The target was a RusA family crossover junction endodeoxyribonuclease from the Bacillus cereus group: MVRHFVVPGRAQAKQRPRLYRGVAYTPQATKDYEAKMRNEYVEAYENEDPLQGDLTVTVRVYFNKKNHGDLDNYVKTLDGLNKVAWVDDKQIKEIHAFLVIDKTVEERMEITISPLQ

The starting binder was an antibody Fv: VH: DVQLQESGPSLVKPSQTLSLTCSVTGDSLGAPFFSWIRKFPGNRLEYMGYVIINGYTAYNPSLKSRISITRDTSKNQYYLDLNSVTTEDTATYYCANDDDYYWGQGTLVTVSA VL: DIVLTQSPATLSVTPGNSVSLSCRASQSISKNLHWYQQKSHESPRLLIKYGSILDSGIPSRFRGRGRGTRFRLSINSVETEDFGMYFCQQFRSDPSTFGGGTKLEIK

Modelled complex:
């Protein structure tokens, strides 16, 4: 079964953990975006069990200006779906990711989760 | 700029296999889904099935084992085979690329004795 | 299968007036609904994604709203090129299904 959902609004690139007095921490913007993604998925697939078996994930990240970050850092936000959309991140065997830059689009991330054959 | 074009016979006899080709031109790299949809007389649309870039297929249960959707990535072509057709399979058949949601122009297929 | 019921079946309007089209799902589909326009002798054209997201290049007079089981497509100040068929499609559950359509015609 293929699952589709959208995270509205400008995507937040996953930031590296930062150090403060030798203690690593994850910036709040990264935590907030991953929580937003999780909430959108849960709303779309409420009462569905996490997907089993090997998976493909397709990600389209939409921007209406060229001031975006690197695509791979947006892809890393999928970590927020671990143990929610799938049982374990190791199930993800393929990722297909695209940046779409178009002045007429609403900024968002579109995510599709498919079985691997 | 992506273009989709359906091709195949416009007339098929009952009990035969309907075979259509969707040819894709332009920049469609990484398109995750290619779909076949048909429109019956009276404007009813039916989603027939899809194939995704990794080769996974899913079919409308109403078509069960009669349908096969395949691809040839070297030719950038997608195929529909519908077995054992009846006059109720008369429709305009569309292929679609769901990453851009472009549809081909459609091809009318009539099933008649 | 999830049934989508579109209403009205036909909607007659004078250009310049605004209209609203309804699509109701037999069970919740969250936001997983697209709207399409199909003019005579043309293929369907995507207008609205995920219930409310305007597709690239679609005029801002088109607006989608709704979630769950109730969705609406609004056209503010209908133009002559807007006449034709409008379909909703759900993609929350396989098989994906379409509504029966609303014909928008000149009054």
């Amino acid at each position: 079964m293929v699952r589709h959902f959208v995270v509205p609004g400008r995507a937040q690139a996953k930031q590296r953990p930062r150090l403060y007095r030798g203690v690593a921490y994850t910036p709040q913007a990264t935590k907030d975006y991953e929580a937003k993604m999780r909430n959108e998925y849960v709303e779309a697939y409420e009462n569905e069990d996490p997907l089993q078996g090997d998976l493909t994930v397709t990600v389209r990240v939409y921007f209406n200006k060229k001031n975006h970050g690197d695509l791979d850092n947006y892809v890393k936000t999928l970590d927020g779906l671990n143990k929610v959309a799938w049982v374990d991140d190791k199930q993800i065997k393929e990722i297909h990711a695209f940046l779409v830059i178009d002045k007429t689009v609403e900024e968002r991330m579109e995510i599709t989760i498919s079985p691997l054959q | 700029d992506v273009q989709l074009q359906e091709s195949g016979p416009s007339l098929v006899k009952p009990s035969q296999t309907l075979s259509l080709t969707c040819s894709v031109t332009g920049d469609s790299l990484g398109a995750p889904f290619f779909s076949w949809i048909r429109k019956f007389p009276g404007n009813r649309l039916e989603y027939m099935g899809y194939v995704i870039i990794n080769g996974y297929t899913a079919y409308n249960p109403s078509l069960k084992s009669r349908i096969s959707i395949t691809r040839d990535t070297s030719k950038n072509q997608y195929y529909l085979d519908l077995n054992s057709v009846t006059t109720e399979d008369t429709a305009t058949y569309y292929c679609a690329n769901d990453d851009d949601y472009y549809w081909g122009q459609g091809t009318l297929v009539t099933v008649s004795a | 299968d999830i049934v989508l019921t579109q209403s009205p079946a036909t909607l007659s309007v004078t250009p310049g007036n605004s209209v609203s089209l309804s699509c109701r799902a037999s069970q919740s589909i969250s936001k997983n609904l697209h709207w399409y326009q199909q003019k005579s002798h043309e293929s369907p054209r995507l207008l609205i994604k995920y219930g409310s997201i305007l597709d690239s290049g679609i005029p801002s007079r088109f607006r989608g709203r709704g979630r769950g089981t109730r969705f609406r497509l609004s056209i503010n100040s209908v133009e002559t090129e807007d006449f034709g068929m409008y379909f909703c499609q759900q993609f929350r559950s396989d098989p994906s299904t379409f509504g029966g359509g609303t014909k928008l015609e000149i009054k």

The site lay across the target's strands, from V2, H4 and V6 to R60 and E110, and reached an acidic helix and loop bearing E40, E43 and E48. The light chain covered V6 and this acidic flank, while the heavy chain met R60 and the C-terminal tail. Binder residues carry the prefix H: or L: for the heavy or light chain, target residues carry none, and numbering is sequential along each chain. All structures were modeled, and the effects on binding are computed estimates that no experiment has tested. Each mutant was built from and compared with the incumbent, the best design so far.

The first mutant combined H:Y50Q with L:K49R/F91Y/R92K. H:Y50 had rested on V2 and L:F91 on H4. L:K49 had bonded to Y62 and E110 near R108, and L:R92 had engaged A44, Y45 and E48. The swaps were predicted to destabilize the complex greatly. No reliable pose emerged, so the cause was unclear, although three of the swaps were chemically conservative.

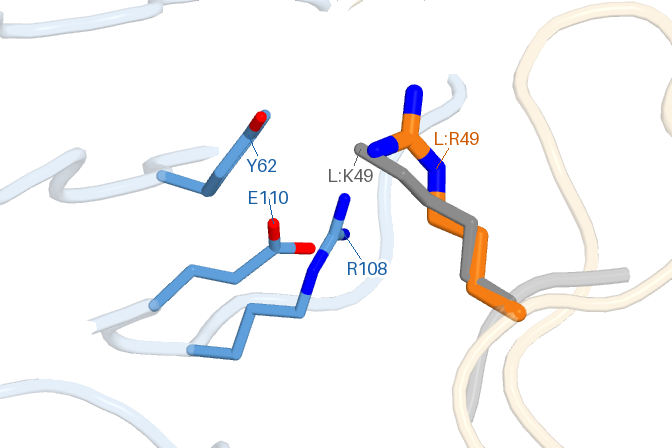
L:K49R beside Y62, R108 and E110, with the old side chain gray, the new one orange and target residues blue. In every panel, a dashed line is a polar contact in that particular model; the text follows the consensus of the predictions, so the two can differ.

L:R92I/S93G replaced a serine with no steady contact and the arginine that hydrogen-bonded to the A44 backbone, lay against Y45 and paired with E48. A large destabilization was predicted, and the binder could not be placed with confidence. Isoleucine can supply neither polar interaction, and glycine may also have loosened the loop.

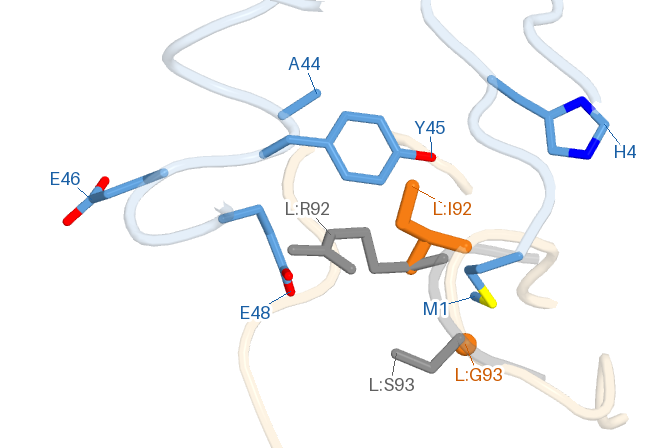
L:R92I/S93G laid onto the incumbent's pose near A44, Y45 and E48.

Next came H:N54Y/Y56T/D99E with L:F91N. H:N54 had touched T56, P115 and L116, H:Y56 had covered P115 and Q117, H:D99 had paired with R60, and L:F91 had met H4. This mutant was predicted to destabilize the complex. H:Y54 reached E94, H:T56 bonded to the Q117 backbone, H:E99 kept the salt bridge and added T112, and L:N91 stayed on H4. Contacts with T58, H96 and Y62 disappeared elsewhere, suggesting that the new interactions came at a cost to the overall fit.

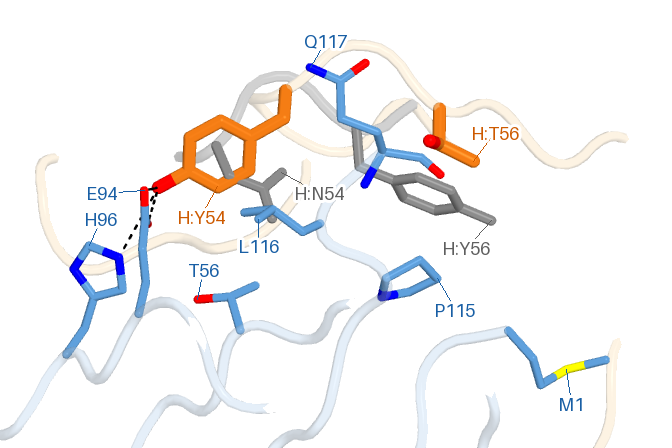
H:N54Y/Y56T among T56, E94, P115, L116 and Q117.

H:N54H was joined by L:K31F/I53N/S93F. H:N54 had hydrogen-bonded to T56 and the P115 backbone, L:K31 had paired with E40, and L:I53 had lain against V6, E106 and R108, while L:S93 had no regular partner. The set was predicted to destabilize the complex severely and gave no dependable pose. Removing a charge opposite E40 and making a nonpolar contact polar were both plausible causes.

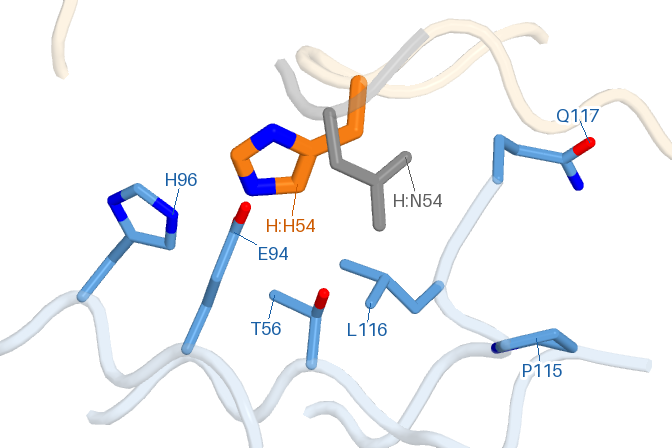
H:N54H near T56, P115 and L116.

L:K49H/Y50V altered adjacent residues: the lysine bonded to Y62 and E110, and the tyrosine spread over H4, F5, V6 and E110. The prediction was a much less stable complex, with no settled binding geometry. Valine probably could not cover the surface the ring had, and a mostly neutral histidine would be a poor partner for E110.

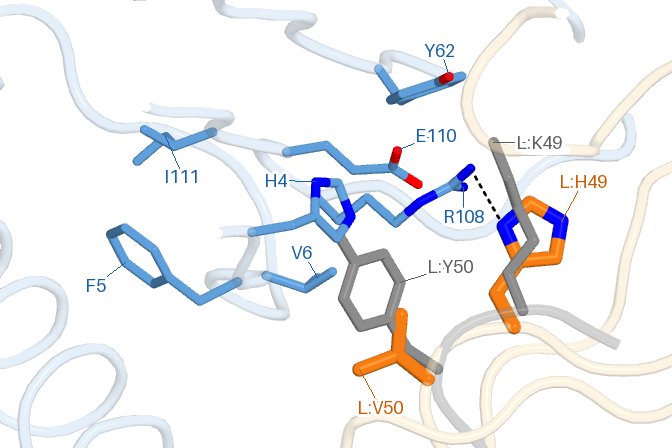
L:K49H/Y50V against H4, F5, V6, Y62 and E110.

In L:I53E/D94L, the isoleucine had contacted V6, E106 and R108, whereas the aspartate had only grazed M1. These swaps were predicted to be strongly destabilizing. The pose was uncertain, but a carboxylate beside nonpolar V6 and acidic E106 may have cost more than nearby R108 could repay.

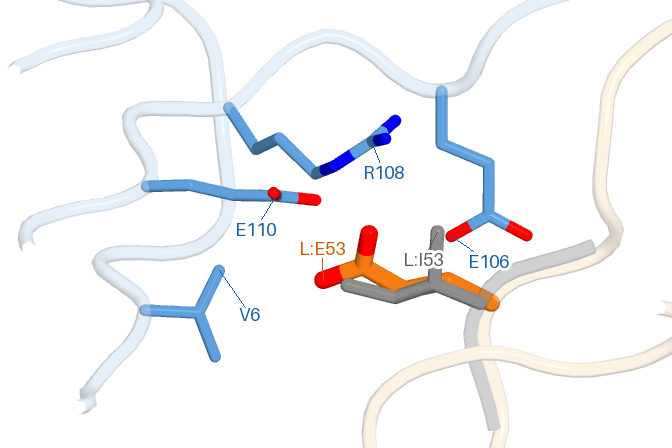
L:I53E laid onto the incumbent's pose beside V6, E106, R108 and E110.

H:D99N with L:F91A exchanged the salt-bridge partner of R60 and a ring resting on H4. The pair was predicted to destabilize the complex. H:N99 hydrogen-bonded to H4, and L:A91 made no lasting contact. The heavy chain gained packing on T56, F98 and T112 but left L116, while L:N32 and L:K49 lost hydrogen bonds to the H4 backbone and Y62. The penalty may have reflected this wider rearrangement.

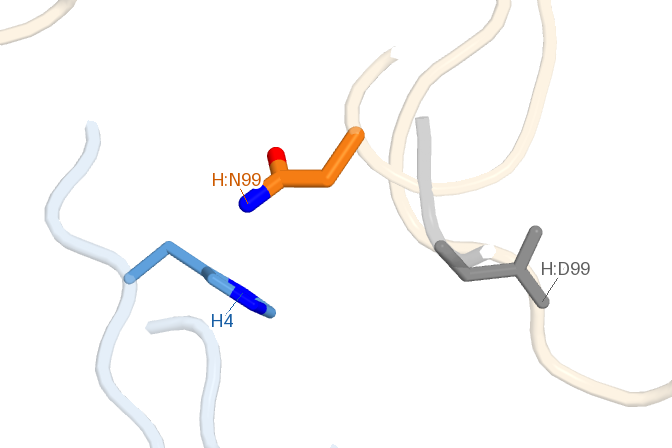
H:D99N beside H4, with the incumbent laid onto the mutant's pose.

H:A31Q/D99Y enlarged two residues near R60, which the alanine had brushed and the aspartate had paired with. It was predicted to destabilize the complex greatly, and no trustworthy pose was found. Crowding around R60 was a possible reason.

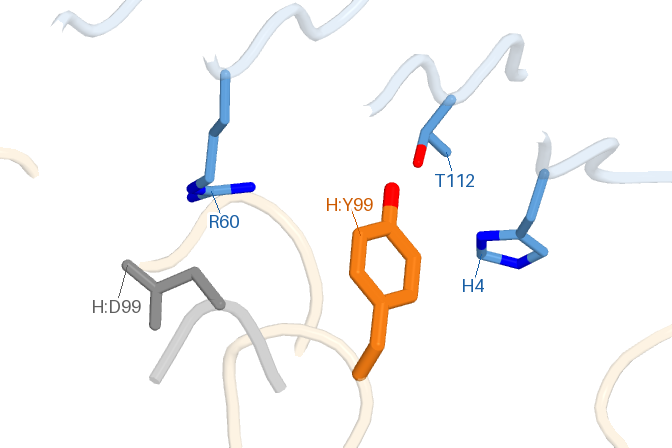
H:D99Y laid onto the incumbent's pose near H4, R60 and T112.

H:I52L with L:I53F replaced two isoleucines, the first lying on S114 and the second on V6, E106 and R108. This mutant was predicted to stabilize the complex and became the incumbent. H:L52 met V2, and L:F53 kept the old partners while reaching P8, although H:I53 left H96 and H:N54 lost its bond to T56. The ring probably covered the nonpolar V6 and P8 patch more fully, but neither swap was tested alone.

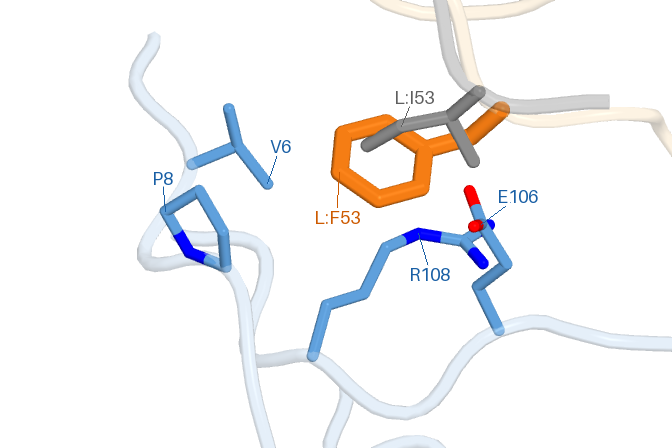
L:I53F against V6, P8, E106 and R108.

H:A31V/T57D involved an alanine now without steady contact and a threonine that just reached Q117. Predicted stability was essentially unchanged, and the incumbent stayed. H:V31 touched H96, while H:D57 had no consistent partner. Both positions seemed peripheral, unless their effects cancelled.

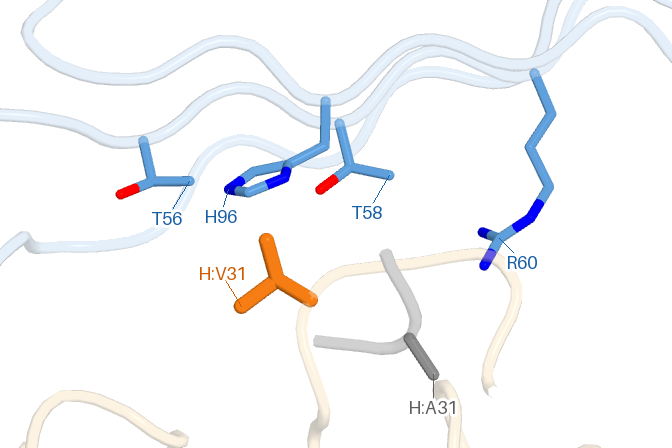
H:A31V near T56, T58, R60 and H96.

H:F33Y was paired with L:S30H. The phenylalanine had contacted V2, H4 and T112, and the serine A44. The swaps were predicted to leave the complex about as stable as before and were not kept. H:Y33 hydrogen-bonded to H4 but gave up V2 and T112, while L:H30 added E43. Gains and losses may have balanced.

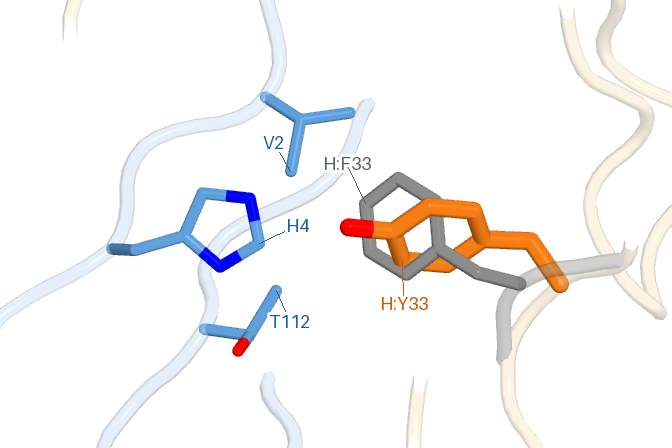
H:F33Y beside V2, H4 and T112.

H:Y56F with L:F53Y removed a hydroxyl from the ring on P115 and Q117 and added one to the ring on V6, P8, E106 and R108. Destabilization was predicted. H:F56 kept its partners and gained M1, whereas L:Y53 lost P8. That patch may have preferred a wholly nonpolar ring, though losing the heavy-chain hydroxyl could also have mattered.

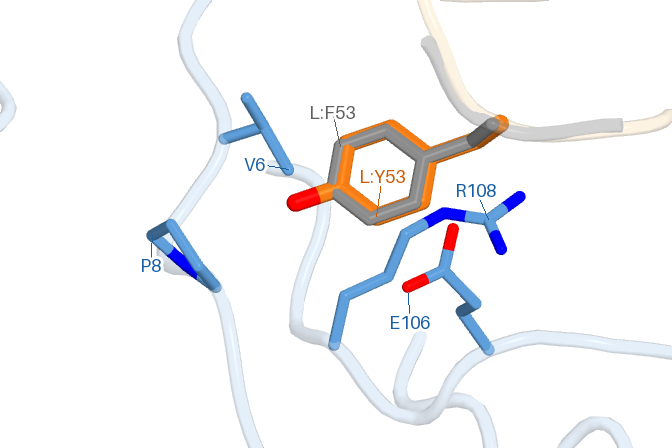
L:F53Y against V6, P8, E106 and R108.

L:K31R/D94E preserved the charges of the lysine paired with E40 and the aspartate that skimmed M1. The swaps were predicted to stabilize the complex, and both were carried forward. L:R31 retained the salt bridge and also lay against V6 and P8, while L:E94 packed against M1 and hydrogen-bonded to the V2 backbone. Greater reach apparently added contacts without sacrificing the charge pair, though the share of each swap was unknown.

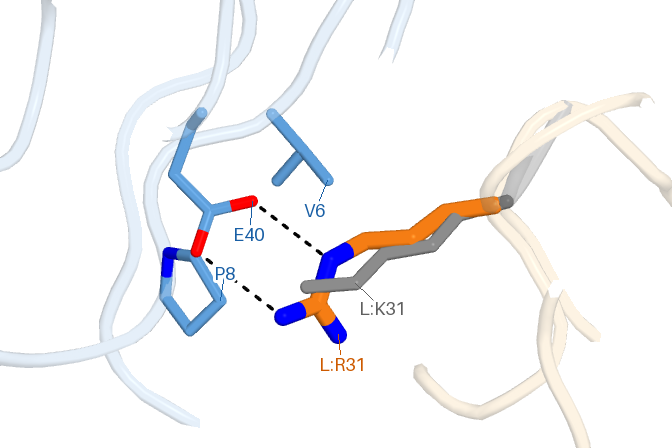
L:K31R near V6, P8 and E40.

H:G30S/L52M came with L:R31L/F53G. H:G30 had lacked a steady partner, and H:L52 by now only brushed S114 and P115. Both light-chain residues had covered V6 and P8, with L:R31 also engaging E40 and L:F53 touching E106 and R108. The mutant was predicted to destabilize the complex sharply. H:S30 met F98 and H:M52 met S114, but L:L31 kept only V6, and L:G53 scarcely reached the target. Stripping the V6 and P8 patch was the likely cost, even though L:R67 picked up E40.

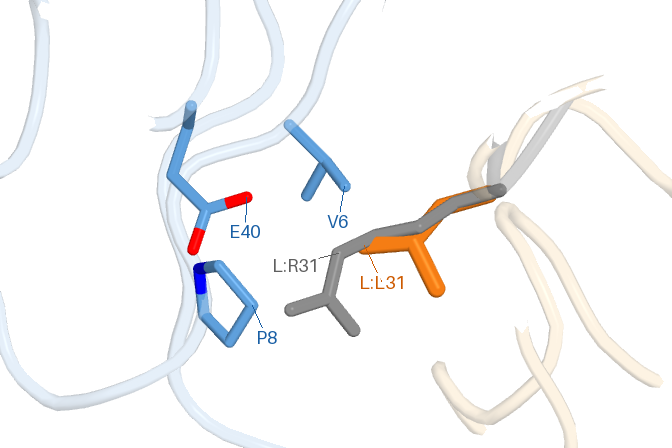
L:R31L near V6, P8 and E40.

H:P32H/F33I/D99Q was combined with L:F91T. The proline had grazed T58, H:F33 had covered V2 and H4, the aspartate had paired with R60, and L:F91 had rested on H4. Together they were predicted to stabilize the complex, giving a new incumbent. H:H32 hydrogen-bonded to S114, H:I33 kept V2, and L:T91 only skirted H4 and Y45. The backbones of H:Q99 and H:L29 bonded to R60, and L:S30 reached E43, although L:K49 came close to the like charge of R60. The new hydrogen bonds may have outweighed the lost ring packing, but no single swap could be credited.

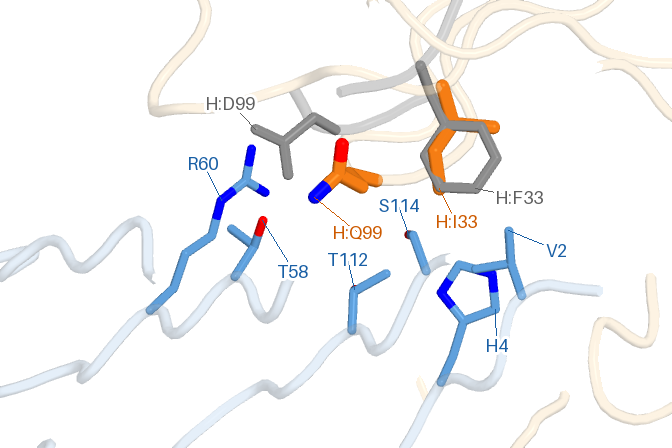
H:F33I/D99Q among V2, H4, T58, R60, T112 and S114.

This mutant was the best design overall, with a complex predicted to be far more stable than the starting one. It carried H:P32H/F33I/I52L/D99Q and L:K31R/I53F/F91T/D94E.

Its sequence was: VH: DVQLQESGPSLVKPSQTLSLTCSVTGDSLGAHIFSWIRKFPGNRLEYMGYVLINGYTAYNPSLKSRISITRDTSKNQYYLDLNSVTTEDTATYYCANDQDYYWGQGTLVTVSA VL: DIVLTQSPATLSVTPGNSVSLSCRASQSISRNLHWYQQKSHESPRLLIKYGSFLDSGIPSRFRGRGRGTRFRLSINSVETEDFGMYFCQQTRSEPSTFGGGTKLEIK

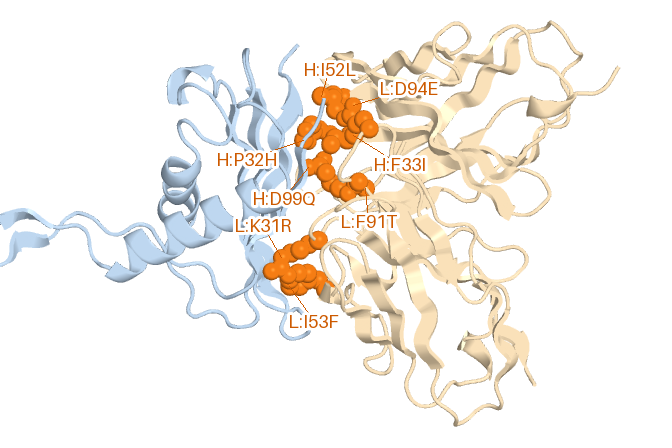
The whole final complex, with the target pale blue, the binder pale orange and side chains that differ from the start as orange spheres.

Against this target, the predictions favored broad packing over H4 to P8, supplied by tyrosine at L:50, phenylalanine at L:53 and arginine at L:31. They also favored positive side chains facing the glutamates, with L:R31 and L:R67 at E40, L:R67 also at E43, L:R92 at E48 and L:K49 at E110. Glutamate at L:94 and tyrosines at H:50 and H:56 bonded to the target's N-terminal backbone, while histidine at H:32 and asparagine at H:54 held its C-terminal stretch. R60 was met by backbone hydrogen bonds and a salt bridge from H:D100, and in that setting neither an acid at H:99 nor rings at H:33 and L:91 were required.

The warnings are less certain, because every mutant carried several swaps. The predictions disfavored mutants with a polar, acidic or absent side chain at L:53, an uncharged one at L:31, a small one at L:50, or a ring at H:54 or H:99. The same held for every mutant that replaced L:K49 or L:R92, even when the charge was preserved.